# Reshaping a minibinder against a thiamine-binding domain protein

The target, a thiamine-binding protein domain-containing protein from the TACK group, is represented by this sequence, possibly a single domain: MVHAEISIYPMGTQSTSASFYIAKSIEAIRGLEGVRHEITPMGTLLEARTLGEIFEAADMMCEAVHNLGVGRVEVVLKVDSRRDKAQSMDDKMGSVKKHLGQDI

The starting design is an 86-residue minibinder: SAELIAEIRREFRAYLDEGASPPPVFRLLRQLSLEEADAVQKEMVEAMYAHPDFTDADHQRYLAALERYFEEAMQDPEYRRRWEAQ

The target's site includes a helical face running from Ser17 to Arg30, a second helical segment from His66 to Leu68, and two loops, Met11 to Gln14 and Gly69 to Gly71. The binder approaches mainly with helices 3 and 4, joined by helix 5 and its C-terminal residue. All structures and outcomes here are computed predictions, and none has been tested experimentally.

Each variant is built on and compared with the template, the best design so far. Substitutions are always in the binder, and target residues are labelled as such.

## Helices 3 and 4 along the target's loops

The first variant combines p.Glu67Thr and p.Glu71Ser in helix 4. Glu67 packs against target Gln14, Ser17 and Tyr21, hydrogen-bonding to the Gln14 backbone and to Tyr21, while Glu71 only grazes the target. Predicted affinity decreases sharply, and no reliable binding mode emerges. Threonine is probably too short to replace glutamate's hydrogen bonds, although the two substitutions cannot be separated.

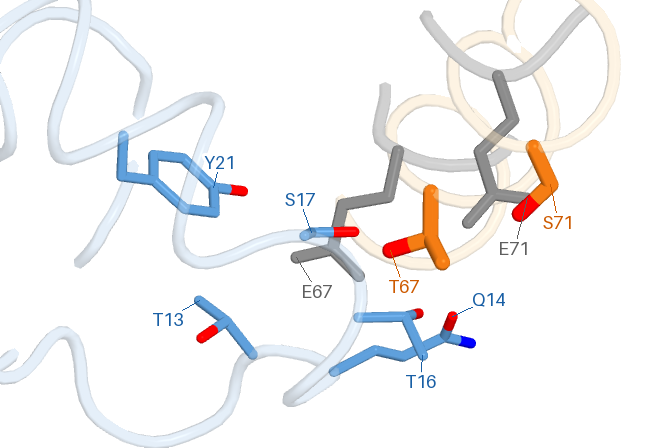
Substitutions p.Glu67Thr and p.Glu71Ser on the template's pose near target Gln14, Ser17 and Tyr21, with old side chains gray, new ones orange and target residues blue. Throughout, dashed lines are the polar contacts of just the one model drawn; some don't hold up in repeat predictions, and the text doesn't count them.

Also in helix 4, p.Gln60Leu and p.Leu63Pro replace a residue that skims target Gly12 and one that rests on target Gly69. The calculation strongly disfavors the pair and cannot place the binder with confidence. Proline lacks a backbone NH and may distort the helix, besides removing leucine's packing.

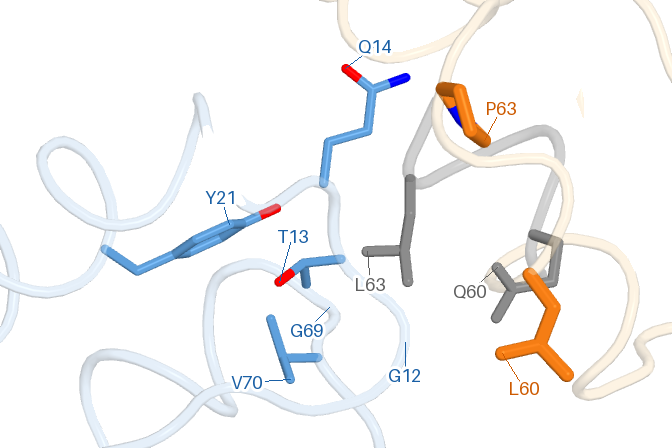
Substitutions p.Gln60Leu and p.Leu63Pro on the template's pose near target Gly12, Gly69 and Val70.

In helix 3, Lys42 lies against target Asn67. Pairing p.Lys42Leu with p.Gln60Asp, at the position near target Gly12, is expected to hurt greatly. The complex becomes too uncertain to assign contacts. Lysine's flexible, unbranched chain may suit the polar asparagine better than leucine does, but Asp60 could also be responsible.

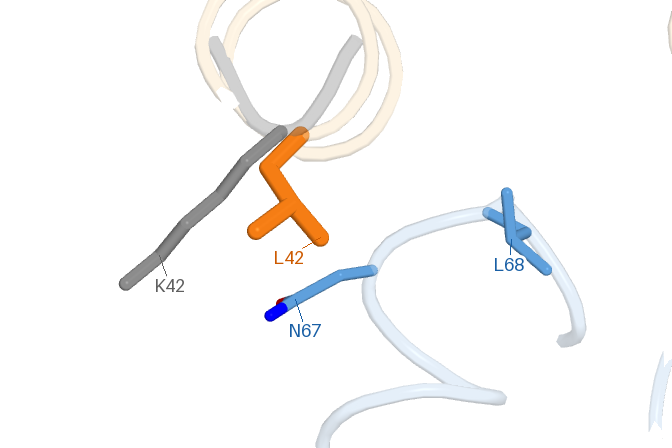
Substitution p.Lys42Leu on the template's pose beside target Asn67 and Leu68.

Substitutions p.Met48Glu and p.Leu63Phe both adjoin target Gly69, which Met48 brushes from helix 3 and Leu63 packs against. Predicted affinity decreases steeply, with no dependable pose. An aromatic ring may fit poorly in leucine's space, and a carboxylate may be unwelcome near the loop's carbonyl oxygens.

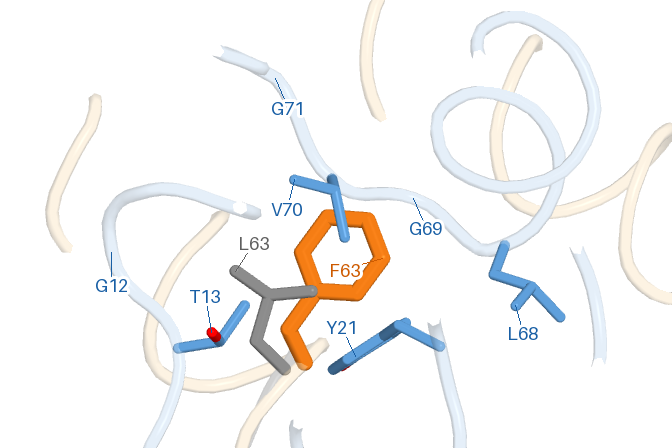
Substitution p.Leu63Phe on the template's pose near target Leu68, Gly69, Val70 and Gly71.

The same p.Leu63Phe now accompanies p.Lys42Ile, altering the contacts with target Gly69 and Asn67, respectively. This variant is disfavored by the calculation, and its placement is uncertain. Phe63 is common to two setbacks, but isoleucine's branching close to the backbone also suits a helix less well. The starting design remains the template.

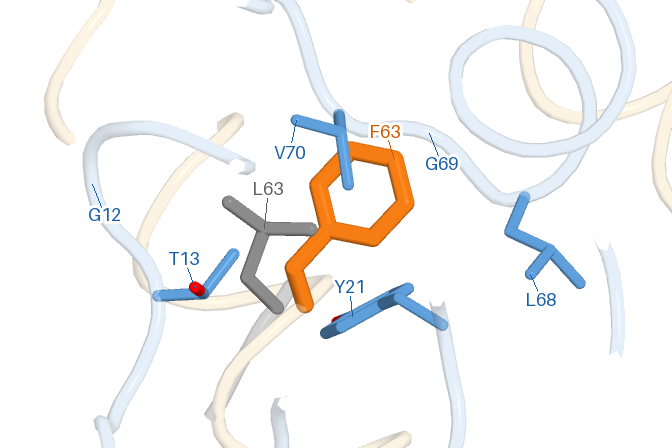
Substitution p.Leu63Phe on the template's pose near target Tyr21, Gly69 and Val70.

## The edges of the site and target Glu27

One variant introduces three asparagines: p.Leu34Asn, p.Asp38Asn and p.His59Asn. In helix 3, Leu34 has no lasting target contact and Asp38 sits near the similarly charged target Glu27. His59, in helix 4, hydrogen-bonds to the backbone of target Gly69. Predicted affinity increases, and all three enter the template.

Asn34 lightly touches target Glu27, Asn38 lightly touches target Lys24 and Glu27, and Asn59 preserves the backbone bond. Binder Tyr62 loses its bond to the backbone of target Leu68. Relief of charge repulsion is a plausible explanation, though no substitution is tested alone.

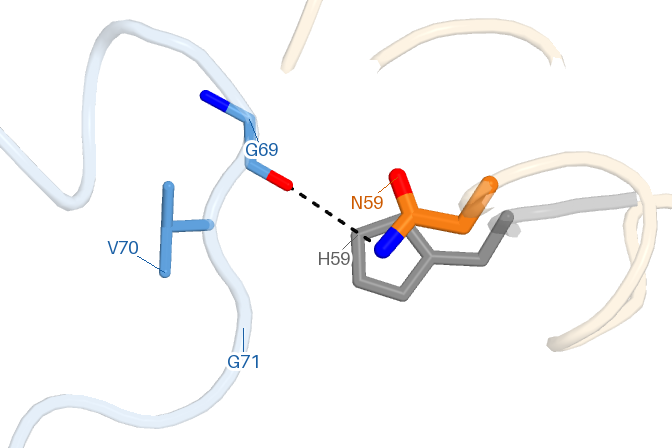
Substitution p.His59Asn beside target Gly69, Val70 and Gly71.

Next come p.Met48Arg and p.Gln86Arg. Met48 has no regular contact in this template, and the terminal Gln86 hydrogen-bonds through its backbone to target Arg30. Predicted affinity is essentially unchanged, so neither is kept.

Arg48 bonds to the backbone of target Leu68, and Arg86 forms a salt bridge with target Glu27. However, the binder shifts: Glu67 gains a bond to target Ser15 but loses its bond to target Tyr21 and its packing on Ser17, while Val45 moves from target Leu68 to Asn67. The gains and losses may cancel.

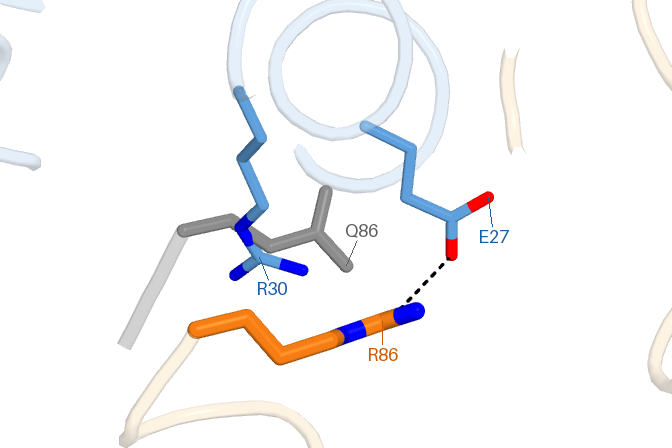
Substitution p.Gln86Arg near target Glu27 and Arg30, with the template laid onto the variant's pose.

## The center of the interface

Val45 in helix 3 covers target Leu68 and Gly69, while Leu63 now covers target Gly69 and Val70. Together, p.Val45Gln and p.Leu63Thr are expected to hurt severely. No convincing complex results, perhaps because both put polar groups where nonpolar side chains fit closely.

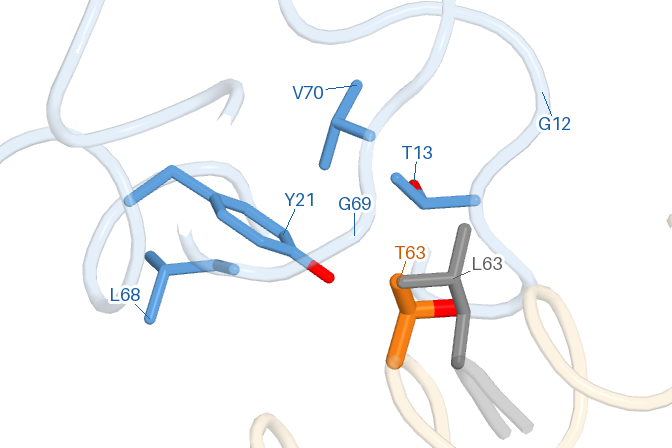
Substitution p.Leu63Thr near target Leu68, Gly69 and Val70.

Substitutions p.Tyr49Glu and p.Leu63Tyr address the same loop. From helix 3, Tyr49 hydrogen-bonds to the backbone of target Gly69 and Gly71, while Leu63 supplies packing. The calculation heavily disfavors this variant and leaves its pose unresolved. Glutamate lacks tyrosine's reach and its donor hydroxyl, and Tyr63 may be the wrong shape.

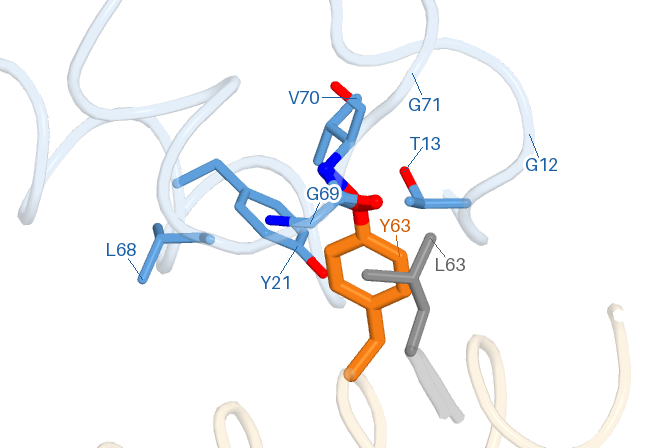
Substitution p.Leu63Tyr near target Gly69, Val70 and Gly71.

Further along helix 4 are p.Leu66Trp and p.Glu67Asp. Leu66 leans on target Phe20, and Glu67 hydrogen-bonds to target Ser17, Tyr21 and the Gln14 backbone. There is a large decrease in predicted affinity, with no trustworthy geometry. Aspartate keeps the charge but, like threonine, shortens the reach, suggesting that length matters. Tryptophan may also crowd its neighbors.

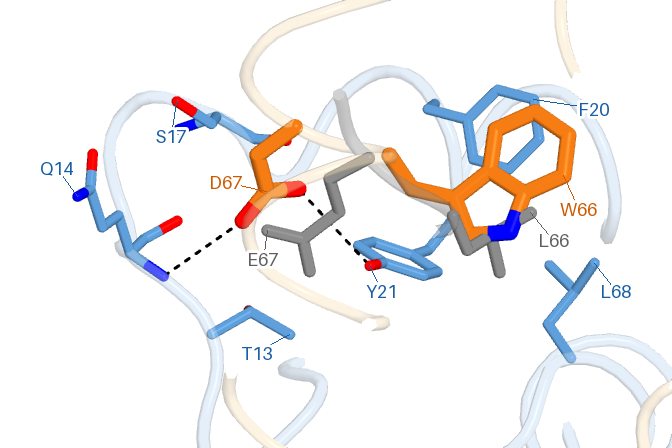
Substitutions p.Leu66Trp and p.Glu67Asp near target Gln14, Ser17, Phe20 and Tyr21.

With p.Leu63Ala and p.Gln86Pro, the affected contacts are leucine's packing on target Gly69 and Val70 and the terminal backbone bond to target Arg30. The pair is expected to hurt substantially, and docking becomes uncertain. Smaller, larger and polar replacements for Leu63 have all fared poorly. That suggests a need for leucine's shape, although each came with another substitution.

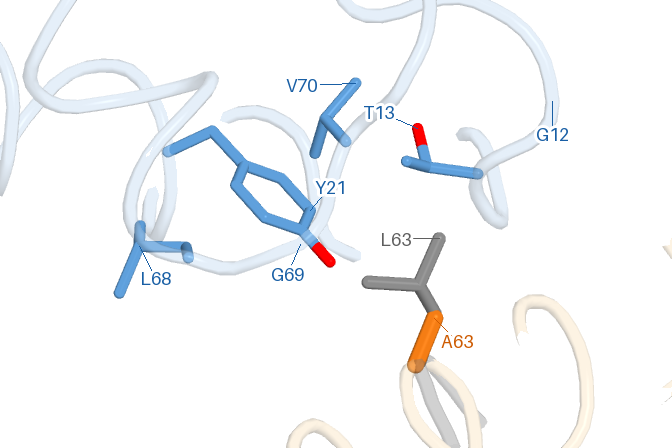
Substitution p.Leu63Ala on the template's pose near target Tyr21, Gly69 and Val70.

Substitutions p.Gln41Glu and p.Tyr62Ile flank target Leu68, which Gln41 presses against from helix 3 and Tyr62 just reaches from helix 4. This variant is strongly disfavored by the calculation, with no well-defined complex. A charge beside leucine may be costly to bury, and losing the tyrosine ring could disturb the binder's own packing.

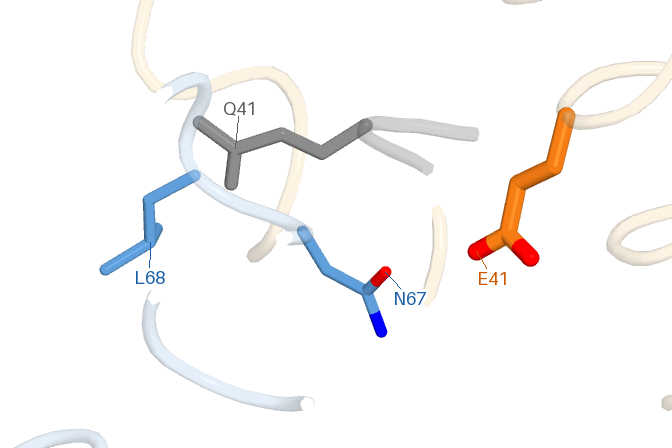
Substitution p.Gln41Glu on the template's pose beside target Asn67 and Leu68.

Another variant joins p.Val45Ala, at the contact with target Leu68 and Gly69, to p.Arg61Glu, at a helix 4 position without steady target contact. The combination is expected to help and becomes the template.

Ala45 packs against target Asn67, while Glu61 stays clear of the target. Binder Asn38 gains a hydrogen bond to target Glu27. Tyr49 trades its backbone bond with target Gly69 for one with His66, and now packs on Gly69. The smaller alanine may let helix 3 settle more comfortably, though an indirect contribution from Glu61 is possible.

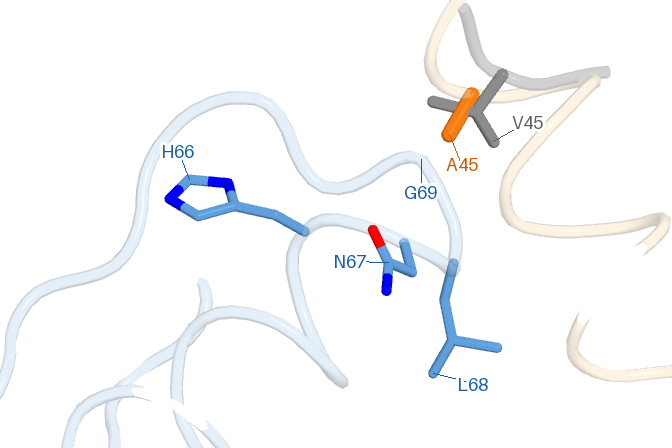
Substitution p.Val45Ala near target His66, Asn67, Leu68 and Gly69.

Both p.Lys42Ser and p.Ala45Phe replace residues lying against target Asn67, to which Lys42 also makes a backbone-to-backbone hydrogen bond. Predicted affinity decreases drastically, and the binder finds no reliable position. Such a bond requires close approach, which phenylalanine could obstruct, consistent with the earlier Gln45 result. Serine also gives up lysine's packing.

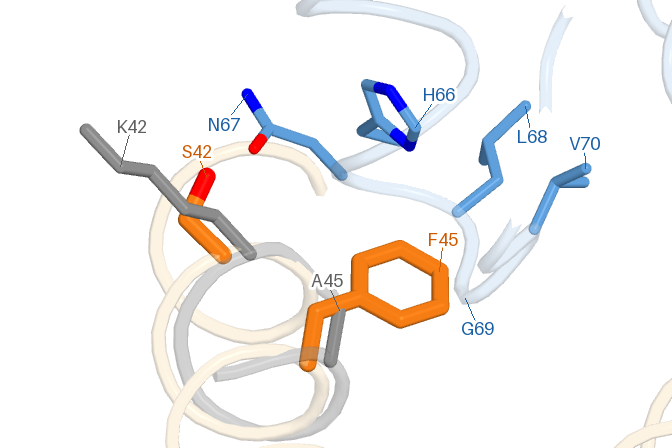
Substitutions p.Lys42Ser and p.Ala45Phe on the template's pose near target Asn67, Leu68 and Gly69.

## The binder's periphery and the Phe20 face

Substitutions p.Pro23Asp in helix 2 and p.Tyr69His in helix 4 change residues with no consistent target contact. The calculation favors the pair, and both are carried forward. Neither new residue engages the target, so the contacts do not explain the gain.

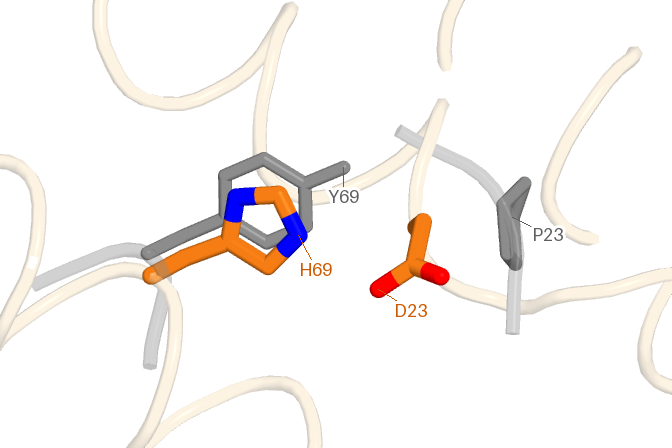
Substitutions p.Pro23Asp and p.Tyr69His, with no target residue close enough to be drawn.

In helix 3, p.Ala37Phe enlarges a residue that has no steady contact, while p.Gln41Ala trims one that now only skims target Asn67 and Leu68. Predicted affinity increases, making this the template. Phe37 packs against target Lys24 and Leu68, and Ala41 remains a marginal contact. The ring probably covers available nonpolar surface, including lysine's hydrocarbon stem, and alanine one turn away may give it room.

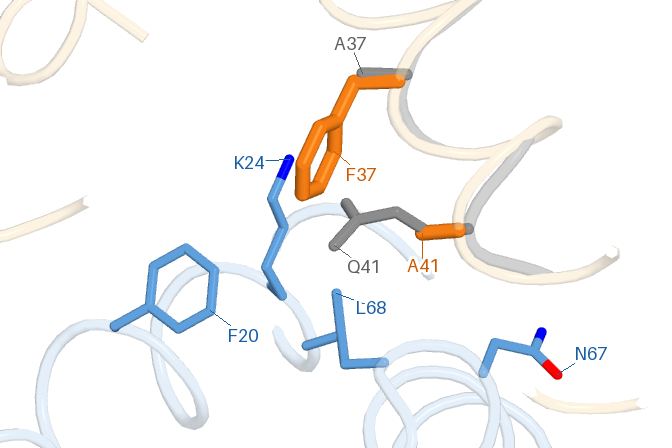
Substitutions p.Ala37Phe and p.Gln41Ala near target Phe20, Lys24, Asn67 and Leu68.

Arg30 in the binder's helix 2 makes no regular target contact, whereas Phe70 in helix 4 meets target Phe20. Combining p.Arg30Phe and p.Phe70Leu is expected to help, and both are retained.

Phe30 stays off the target, and Leu70 keeps the contact with target Phe20. Binder Phe37 now reaches that ring too, and Asn59 adds a bond to the backbone of target Gly71. Packing is lost between Leu66 and target Phe20, Leu63 and target Gly69, and Tyr49 and target Val70. The smaller leucine may permit better repacking around the target's ring, but its effect cannot be separated from that of Phe30.

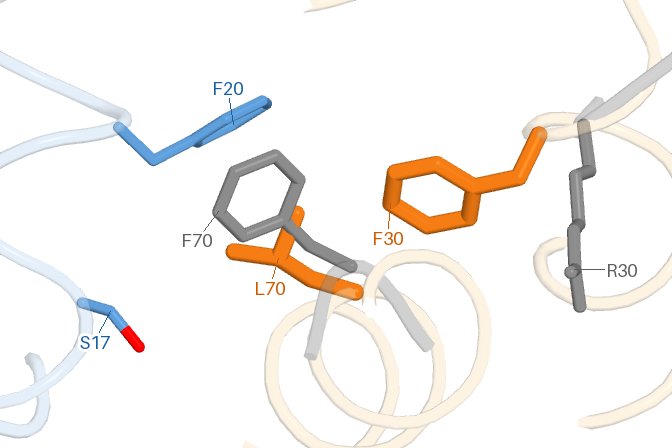
Substitutions p.Arg30Phe and p.Phe70Leu, with target Ser17 and Phe20.

Substitution p.Asn38Arg replaces a residue hydrogen-bonded to target Lys24 and Glu27, and p.Trp83Val replaces the helix 5 ring lying on target Phe20 and Ala23. Predicted affinity decreases, so the template stands. Arg38 forms a salt bridge with target Glu27, but Val83 has no lasting contact, and binder Asn34 loses its bonds to target Lys24 and Glu27. The salt bridge apparently cannot repay the lost packing and hydrogen bonds.

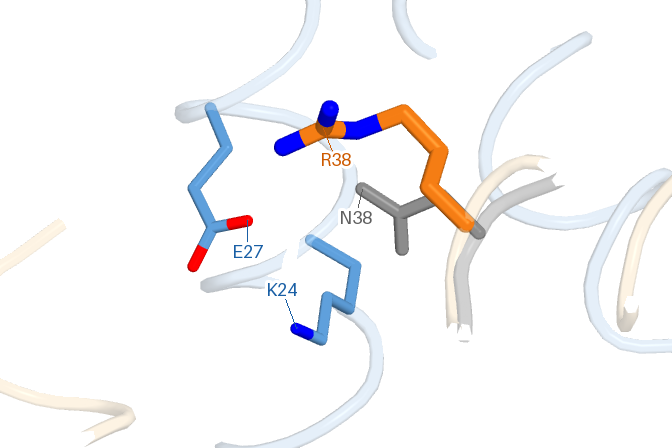
Substitution p.Asn38Arg beside target Lys24 and Glu27.

## The resulting complex

The best design is the template obtained with p.Arg30Phe and p.Phe70Leu: SAELIAEIRREFRAYLDEGASPDPVFRLLFQLSNEEFNAVAKEMAEAMYAHPDFTDADNQEYLAALERHLEEAMQDPEYRRRWEAQ

It also carries p.Pro23Asp, p.Leu34Asn, p.Ala37Phe, p.Asp38Asn, p.Gln41Ala, p.Val45Ala, p.His59Asn, p.Arg61Glu and p.Tyr69His. The calculation favors it far above the starting design and models its interface with confidence.

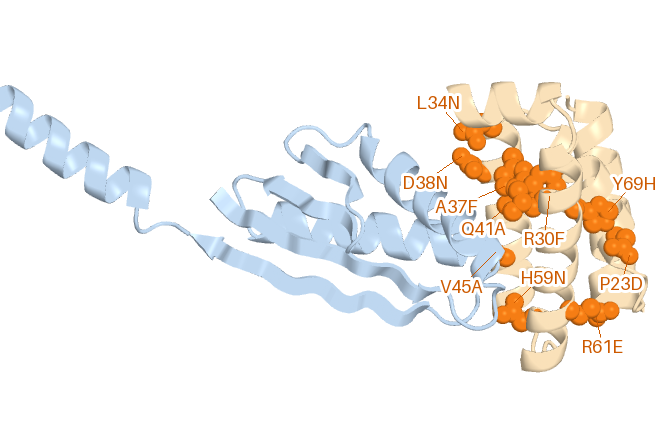
The whole final complex, with the target pale blue, the binder pale orange and side chains that differ from the start as orange spheres.

## What this target wants from a binder

The predictions favor nonpolar cover for target Phe20, supplied by binder Phe37, Leu70 and Trp83. At the adjacent target Lys24 and Glu27, they favor neutral amides, Asn34 and Asn38, which can hydrogen-bond to either charge. Neither variant that adds a salt bridge to target Glu27 improves predicted affinity.

Along target His66 to Gly71, the modelled interface relies on close approach and backbone recognition. Binder Lys42 and a small Ala45 lie against target Asn67, Tyr49 and Asn59 hydrogen-bond to the target's backbone, and Tyr62 and Leu63 pack on target Gly69 and Val70, respectively. Binder position 67 appears to need glutamate's full length to reach target Gln14 and Tyr21.

The calculations argue against bulk at binder position 45, acidic residues at 38, 41 or 49, shortening Glu67 or Trp83, and the tested replacements for Lys42 and Leu63. Because every variant changes several residues, these preferences remain inferences from combinations.